# A helical minibinder against an ImmA/IrrE family metallo-endopeptidase

The starting design was a 74-residue minibinder that laid two helices against an ImmA/IrrE family metallo-endopeptidase from Paenibacillus, possibly a single domain of that protein.

Target sequence: MLSLYKCTPFEQWIEQICCSYRITRPEHLTIEYVSSRMNIWVYYQPFQSSHIDRGLGMYSINIDSRLSSEQQWEDFLHELCHVLRHSGNQFLMPESFLEWQEQDANSFVPYAAIPFFMLKRMELPPHQNDLIDLLTATFKVTRKLAKKRVEQIQRRILQGILDEEWRKQVAVMDHG

Starting design: SSSSSFSSSSSAELLDDIDFLLNLLDDQEEELEEEAERAEDSGDDDDDAAARREELAEIRRLKRILRRMRARFA

Predicted structure:
């Protein structure tokens, strides 16, 4: 399943970070486990989520206590994206990420919440609503985020299919 | 000389991925057709109707391309 899915540089980077912190299964994708592995202090308060640079490469993340658990997880990942961008540590960004924009941060959250290296071990139903239900239940995300991830999955598979078609065309042209 | 060789396992994986994508596009097409039907009943905005029509056309184009590829690799 997903054999032609063309992995993005974001997804490769996410897998490297996750593996280095022993985040390898969907049940590991929680605020408690991830923040503990990455040594990030997390606070819950009734105002908009944010991140705070505490100095010396240490960060904390405030999570809006008024939100649902799924929305809190998505907020955590959004703030974590900024922390990872600012931290400058050895888990950093290939040079291609140096021009990272806010639009890239918005696409980061679905990739990080539902990572391809975990998806590829799952059996995925072939119907959209069943797939969204599976993703929300497995990864504890909102349906809106799961729907975004389905759209990403479609694009990555389509890209892989098109690359395979192009590769065959180039091989024929080199012979002919 | 380069020759592309397909094992039956590799072809089966490609066909599975094509079929997975076609099933999702079928569901998305059906959803948009239902939205268009509801919009006709309520007199929806022309801008929404045009955007929806464009999206349906793209889905149908992709399905056509994928079906041709499926036939080639079957």
């Amino acid at each position: 399943m997903l054999s032609l899915y063309k992995c993005t540089p974001f997804e490769q980077w996410i897998e490297q970070i996750c593996c280095s912190y022993r985040i390898t299964r969907p049940e590991h994708l929680t605020i408690e486990y991830v923040s503990s592995r990455m040594n990030i202090w997390v606070y819950y308060q009734p105002f908009q989520s944010s991140h705070i640079d505490r100095g010396l490469g240490m960060y904390s993340i405030n999570i809006d206590s008024r939100l649902s658990s799924e929305q809190q997880w998505e907020d955590f990942l959004h703030e974590l994206c900024h922390v990872l961008r600012h931290s400058g540590n050895q888990f950093l960004m290939p040079e291609s990420f140096l021009e990272w924009q806010e639009q890239d941060a918005n696409s980061f959250v679905p990739y990080a919440a539902i990572p391809f290296f975990m998806l590829k071990r799952m059996e995925l139903p072939p119907h959209q609503n069943d797939l969204i239900d599976l993703l929300t239940a497995t990864f504890k995300v909102t349906r809106k985020l799961a729907k975004k991830r389905v759209e990403q999955i479609q694009r990555r598979i389509l890209q892989g299919i098109l690359d395979e078609e192009w590769r065959k065309q180039v091989a024929v042209m080199d012979h002919g | 000389s380069s020759s592309s060789s397909f094992s039956s396992s590799s072809s089966a994986e490609l066909l599975d991925d094509i079929d997975f994508l076609l099933n999702l596009l079928d569901d998305q097409e059906e959803e948009l057709e239902e939205e268009a039907e509801r919009a006709e009943d309520s007199g929806d905005d022309d801008d929404d109707a045009a955007a929806r029509r464009e999206e349906l056309a793209e889905i149908r184009r992709l399905k056509r391309i994928l079906r041709r590829m499926r036939a080639r690799f079957a």

The binder's first helix made most of the contacts. Its Asp17 hydrogen-bonded to the backbone of the target's N-terminal loop, while its Phe20, Leu21 and Leu24 covered a surface running from the loop around target Pro126 to the helix bearing target Gln154 and Leu158. Its Asp27, Gln28 and Glu31 formed hydrogen bonds with target Gln128. The second helix lay along target Leu158, Ile161, Glu165 and Lys168.

Nothing here was measured experimentally; all structures and binding effects were computational predictions.

## 1. Positions 6, 23 and 72

The first variant changed binder phenylalanine 6 to tyrosine, asparagine 23 to glutamate and arginine 72 to methionine, and was predicted to bind far more weakly than the starting design. The original residues had met target Lys168, Pro126 and Glu165, respectively. Methionine cannot replace arginine's salt bridge, but the variant could not be placed reliably on the target, so the cause remained uncertain.

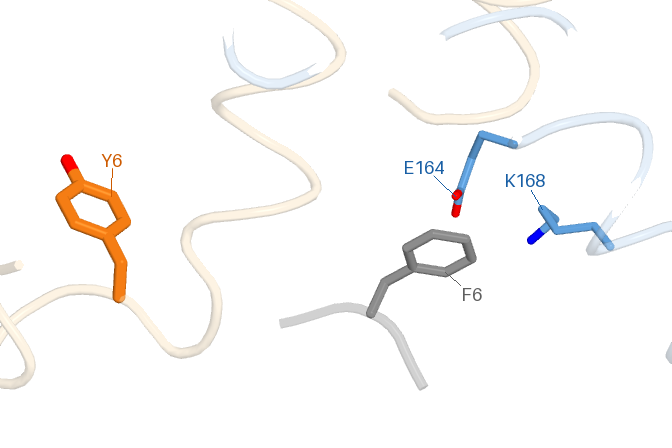
Phenylalanine 6 to tyrosine near target Glu164 and Lys168, with the variant overlaid on the earlier design's pose, the old side chain gray, the new one orange and target residues blue. In every panel, a dashed line is a polar contact in that particular model; a bond that most other predictions lack is treated as absent in the text.

## 2. Positions 21, 23 and 72

Mutating leucine 21 to tyrosine, asparagine 23 to valine and arginine 72 to histidine gave a poorer predicted binder than the starting design. The binder sat differently, with Tyr21 against target Leu158 and Ile161, where leucine had met Gln154 and Leu158. Neither Val23 nor His72 held a steady contact. The bulkier ring or the lost salt bridge could each have contributed.

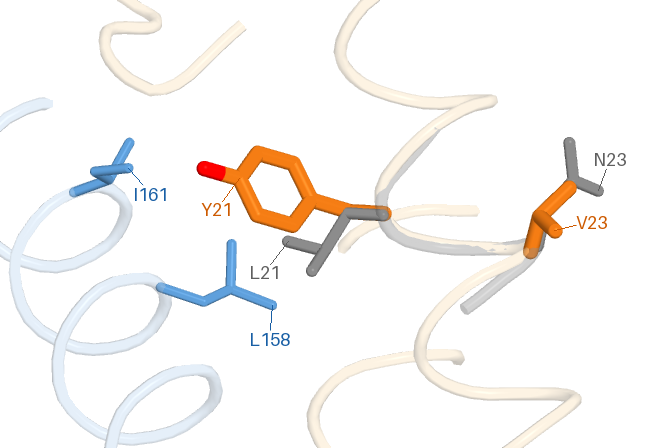
Leucine 21 to tyrosine and asparagine 23 to valine, with target Leu158 and Ile161 and the old binder overlaid on the new pose.

## 3. Positions 17, 18 and 73

With aspartate 17 to serine, isoleucine 18 to arginine and phenylalanine 73 to methionine, predicted affinity was about unchanged. Ser17 hydrogen-bonded to target Ser3 and the backbone of Met1 and Leu4, and binder Asp16 gained a bond to the Met1 backbone. Arg18, like isoleucine, only grazed target Ile161, while Met73 lost the contact with target Lys168. The rearranged hydrogen bonds may have substituted for the old ones. The starting design was retained.

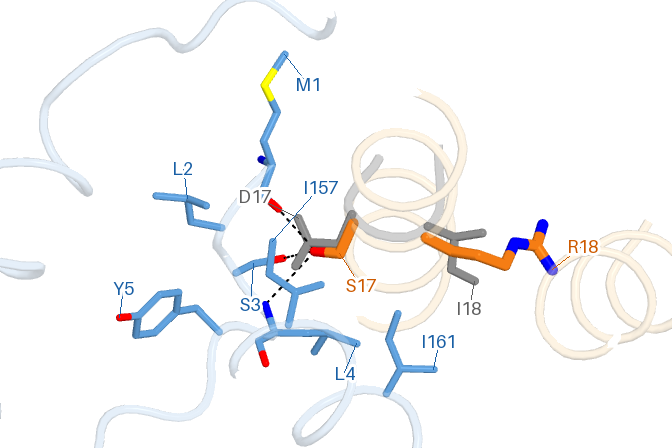
Aspartate 17 to serine and isoleucine 18 to arginine, with target Met1 through Tyr5, Ile157 and Ile161.

## 4. Position 69

A single mutation, methionine 69 to isoleucine, produced a variant predicted to bind more tightly. Both side chains rested against target Ile161 and Glu165, so the contacts did not explain the gain. Isoleucine is branched and less flexible, and may have given up less freedom on settling against that surface. This variant became the best design so far.

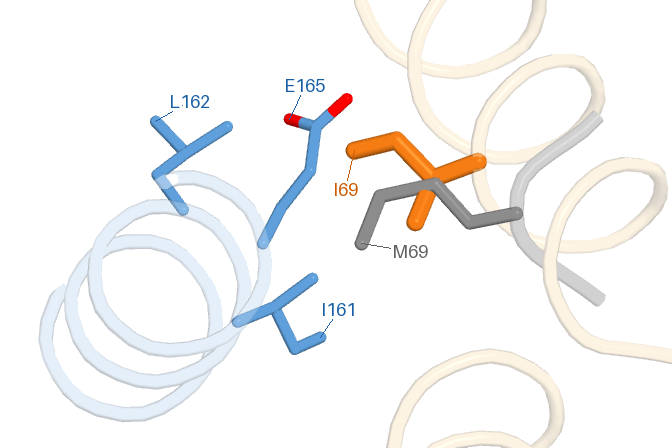
Methionine 69 to isoleucine, with target Ile161, Leu162 and Glu165.

## 5. Positions 17, 25 and 65

Adding aspartate 17 to glutamate, leucine 25 to tyrosine and isoleucine 65 to leucine raised predicted affinity. Glu17, one methylene longer, kept the bonds to the backbone of target Ser3 and Leu4 and lost that to Leu2, while gaining another bond to Ser3 and reaching Ile157. Tyr25 lay against target Gln154, which leucine had only brushed. Position 65 remained at the fringe of target Leu162.

Elsewhere, binder Leu21 gained contact with target Ile157 and Ile161, and binder Glu31 formed a salt bridge with target Lys147, although binder Glu13 and Phe20 lost touch with target Ser3 and Leu2, respectively. Fuller packing along the first helix was a plausible cause, but no mutation could be credited alone. All three were carried forward with Ile69 in the best design so far.

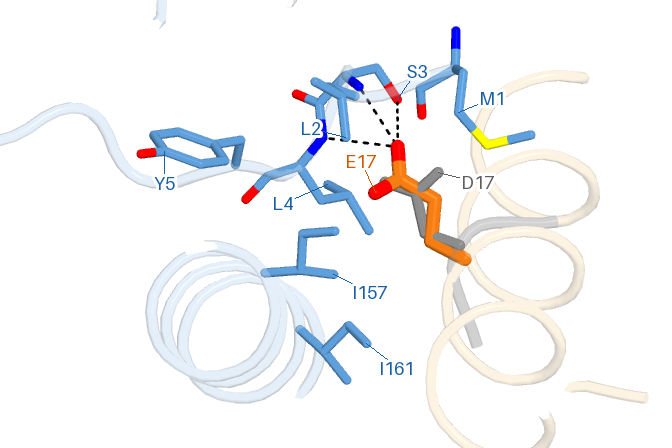
Aspartate 17 to glutamate, with target Met1 through Tyr5, Ile157 and Ile161.

## 6. Position 14

Changing leucine 14 to phenylalanine left the score essentially level with the best design so far. The ring preserved leucine's contacts with target Leu4, Ile161 and Lys168 and added Glu164, while binder Leu21 lost touch with Ile161. The site apparently accommodated a larger hydrophobic group without rewarding it, and leucine stayed.

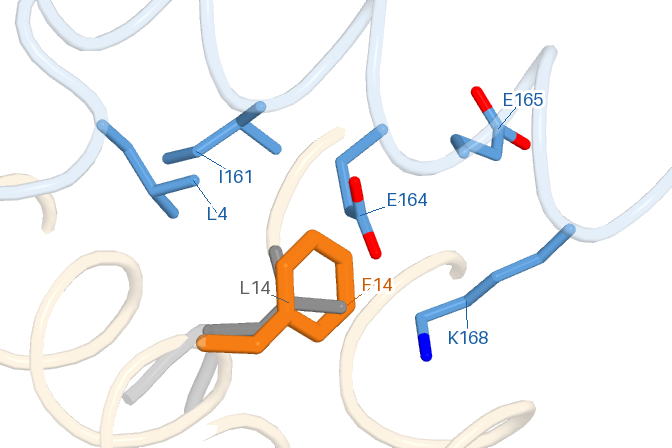
Leucine 14 to phenylalanine, with target Leu4, Ile161, Glu164, Glu165 and Lys168.

## 7. Positions 6, 55 and 59

The combination of phenylalanine 6 to alanine, glutamate 55 to arginine and isoleucine 59 to valine was predicted to bind about as tightly as the best design so far. Positions 6 and 59 had no persistent target contact before or after. Arg55 removed a negative charge near target Glu151, but scarcely reached that residue. None of the mutations was kept.

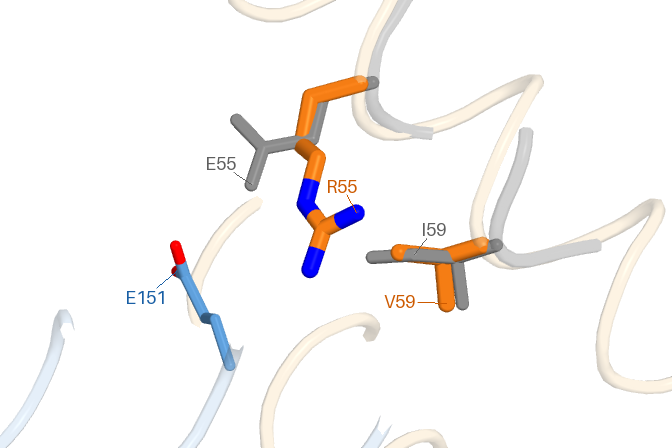
Glutamate 55 to arginine and isoleucine 59 to valine, with target Glu151.

## 8. Positions 23, 55 and 72

Asparagine 23 to threonine, glutamate 55 to arginine and arginine 72 to lysine together made an equivalent predicted binder, which was not adopted. Thr23 kept the contact with target Pro126 and added His127, and Arg55 again only skimmed target Glu151. Lys72 preserved the salt bridge to target Glu165, suggesting that either positive side chain could serve there.

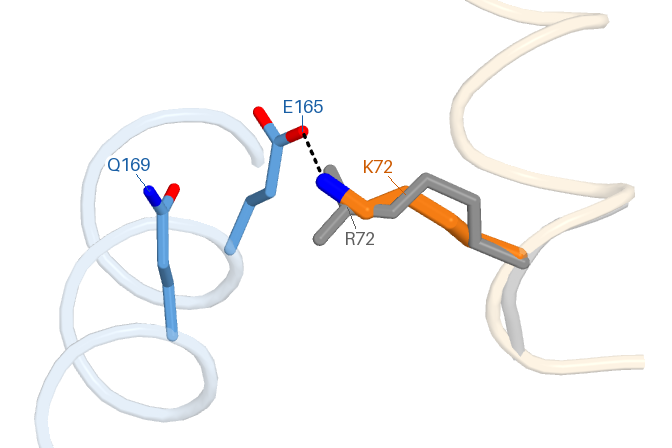
Arginine 72 to lysine, with target Glu165 and Gln169.

## 9. Position 21

Predicted affinity was lower when leucine 21 to alanine was the only mutation, and leucine was retained. It had nestled among target Gln154, Ile157, Leu158 and Ile161, whereas alanine's methyl group hardly reached even Gln154. The loss most likely came from leaving this largely hydrophobic patch unfilled.

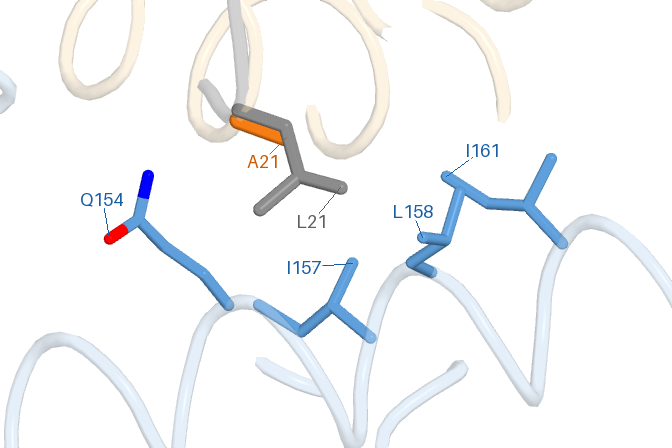
Leucine 21 to alanine, with target Gln154, Ile157, Leu158 and Ile161.

## 10. Position 10

Mutating serine 10 to methionine made no appreciable difference to predicted binding and was not carried forward. Serine had grazed target Lys168, while the longer methionine lay against target Glu164. Binder Asp27 meanwhile lost its hydrogen bond to target His127. A nonpolar contact with a charged residue at the interface's edge probably offered little.

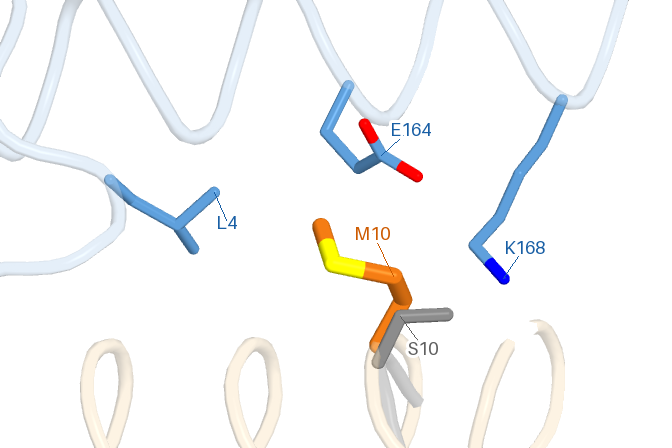
Serine 10 to methionine, with target Leu4, Glu164 and Lys168.

## 11. Position 18

The isoleucine 18 to valine variant was comparable by the score, so isoleucine remained. Although a carbon smaller, valine still met target Ile161. Binder Glu17 gained contact with Ile161 as binder Leu66 lost it, and binder Ser11 bonded to target Lys168. These shifts may have balanced out.

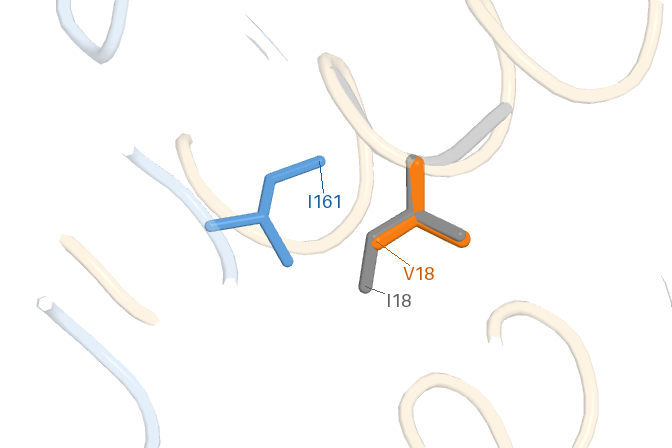
Isoleucine 18 to valine, with target Ile161.

## 12. Positions 14, 21 and 62

A variant carrying leucine 14 to tyrosine, leucine 21 to valine and leucine 62 to valine was inferior by the score to the best design so far. Tyr14 kept target Leu4, met Glu164 and hydrogen-bonded to Glu165, but left Ile161 and Lys168. Val21 retained only target Ile157, while Val62 still touched target Leu158. Shortening residue 21 was a likely contributor, given the alanine result, though the other mutations could have mattered too.

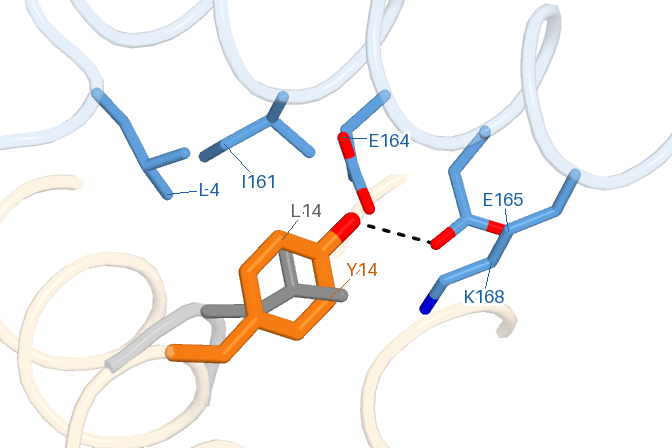
Leucine 14 to tyrosine, with target Leu4, Ile161, Glu164, Glu165 and Lys168.

## 13. Positions 6, 14 and 66

With phenylalanine 6 to valine, leucine 14 to serine and leucine 66 to lysine, the binder was predicted to bind more weakly and was set aside. Position 6 stayed clear of the target. The small, polar Ser14 only brushed target Ser3 and Leu4, and Lys66 gave up leucine's contact with target Ile161. Binder Leu21 also lost target Leu158 and Ile161, so reduced hydrophobic cover on this target helix offered a reasonable explanation.

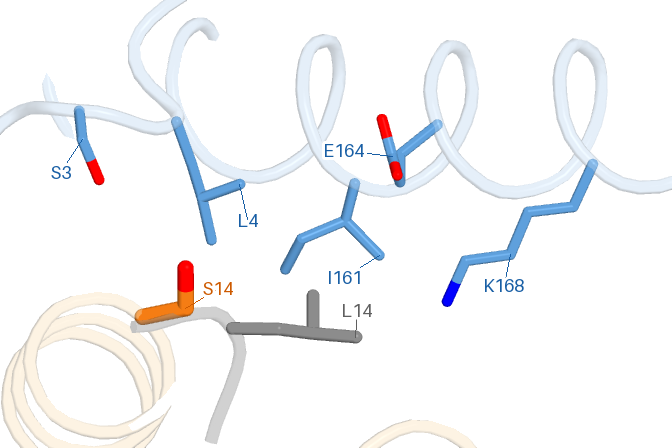
Leucine 14 to serine, with target Ser3, Leu4, Ile161, Glu164 and Lys168.

## 14. Position 55

On its own, glutamate 55 to arginine left predicted affinity much as it was. Reversing the charge near target Glu151 might have turned repulsion into attraction, but arginine made only glancing contact and no salt bridge. The pair was perhaps too exposed to water to matter, and glutamate stayed.

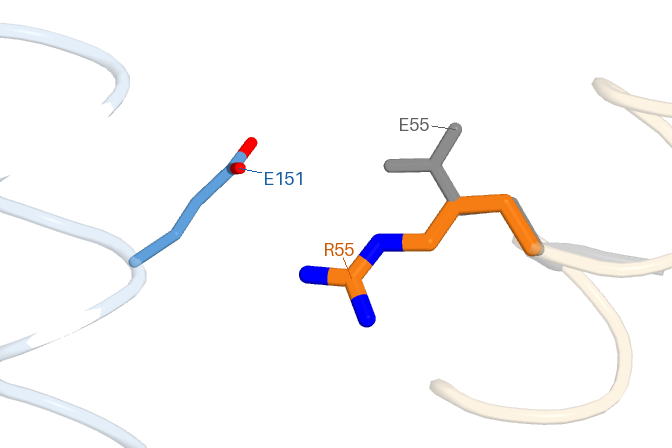
Glutamate 55 to arginine, with target Glu151.

## 15. Position 11

Serine 11 to asparagine yielded a similar predicted binder and was not kept. Asparagine hydrogen-bonded to target Lys168, which serine had only skirted. Backbone hydrogen bonds also appeared from binder Ser7 to target Arg167, and from binder Ser9 to target Glu164 and Lys168. Such peripheral bonds may merely have replaced bonds to water.

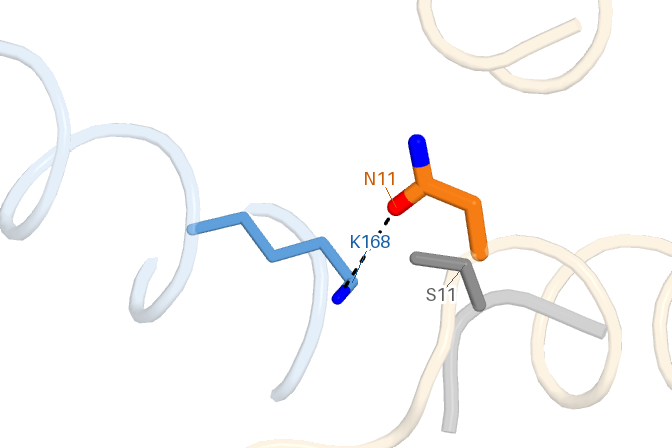
Serine 11 to asparagine, with target Lys168.

## 16. Positions 6, 14 and 27

Combining phenylalanine 6 to valine, leucine 14 to proline and aspartate 27 to alanine lowered predicted affinity relative to the best design so far. Val6 made no lasting contact. Pro14 kept only target Leu4 and, lacking a backbone amide hydrogen, may have disturbed the helix. Ala27 still touched target Gln128 but lost aspartate's hydrogen bonds to that residue's backbone and to His127. Either loss could have contributed.

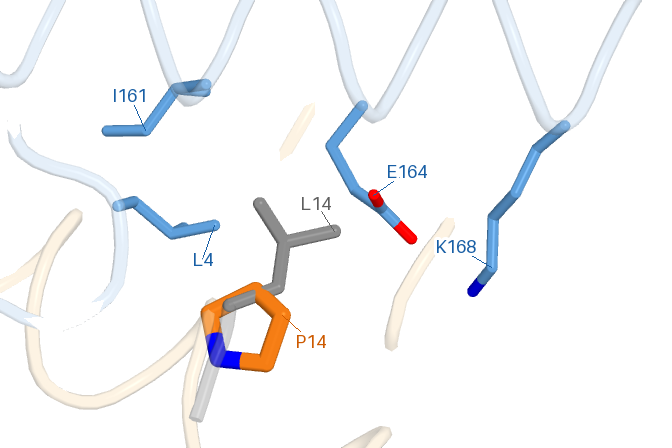
Leucine 14 to proline, with target Leu4, Ile161, Glu164 and Lys168.

## 17. Positions 20, 27 and 66

Phenylalanine 20 to leucine, aspartate 27 to leucine and leucine 66 to tryptophan gave a much poorer predicted binder than the best design so far. No dependable bound arrangement emerged, so the new contacts were unknown. Phe20 had spanned target Met1, Leu124, Pro126 and Ile157, Asp27 had bonded to target His127 and Gln128, and Leu66 had touched target Ile161. Shrinking the first, removing the polarity of the second or enlarging the third might each have been costly.

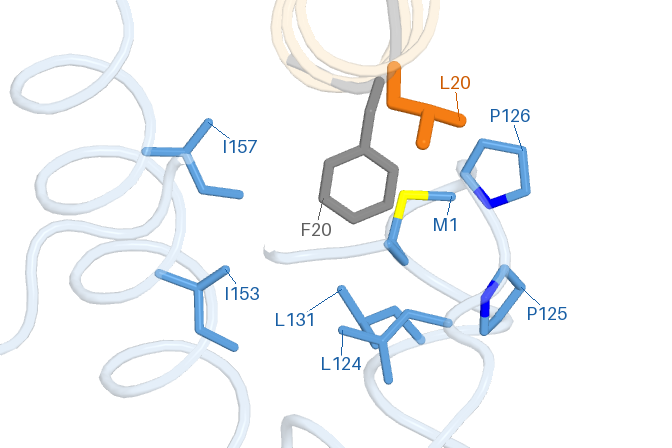
Phenylalanine 20 to leucine among target Met1, Leu124, Pro125, Pro126, Leu131, Ile153 and Ile157, with the variant overlaid on the earlier design's pose.

## The final design and the target's preferences

The best design overall was variant 5, carrying Glu17, Tyr25, Leu65 and Ile69. It was predicted to bind more tightly than the starting design, and its interface was modelled with confidence.

Final design: SSSSSFSSSSSAELLDEIDFLLNLYDDQEEELEEEAERAEDSGDDDDDAAARREELAEIRRLKRLLRRIRARFA

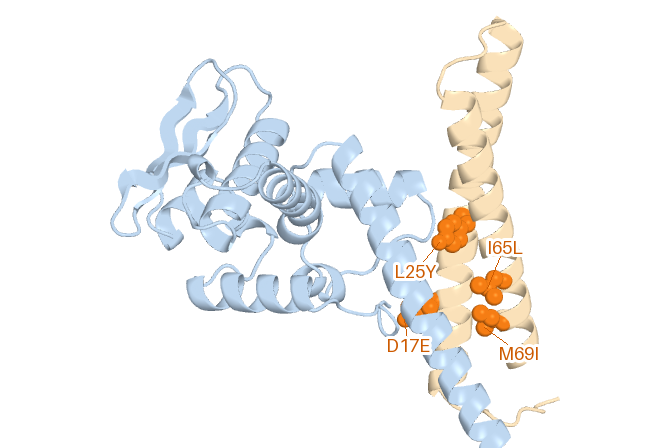
The whole final complex, with the target pale blue, the binder pale orange and side chains that differ from the start as orange spheres.

The predictions favored hydrophobic cover along target Ile157, Leu158 and Ile161. The clearest evidence came from single mutations in the binder: leucine surpassed alanine at position 21, and isoleucine surpassed methionine at 69. Position 14 accepted leucine or phenylalanine, and position 18 isoleucine or valine. Binder Phe20, Leu24, Leu62 and Leu66 completed the nonpolar face, though none was tested alone.

Around this face, the preferred design placed Glu17 as a hydrogen-bond acceptor for the target's N-terminal loop, Tyr25 against target Gln154, and polar side chains at binder positions 27, 28 and 31 near target Gln128. A positive residue at binder position 72 complemented target Glu165. Support for these choices came from modelled contacts and combined mutations. The changes tried at peripheral positions 10, 11 and 55 brought no predicted gain, even when they added contacts.

Above all, the predictions argued against shortening binder Leu21. More tentatively, they disfavored tyrosine at 21, serine, proline or tyrosine at 14, leucine at 20, lysine or tryptophan at 66, nonpolar residues at 27 and loss of the positive charge at 72, each of which appeared only alongside other mutations in poorer predicted binders.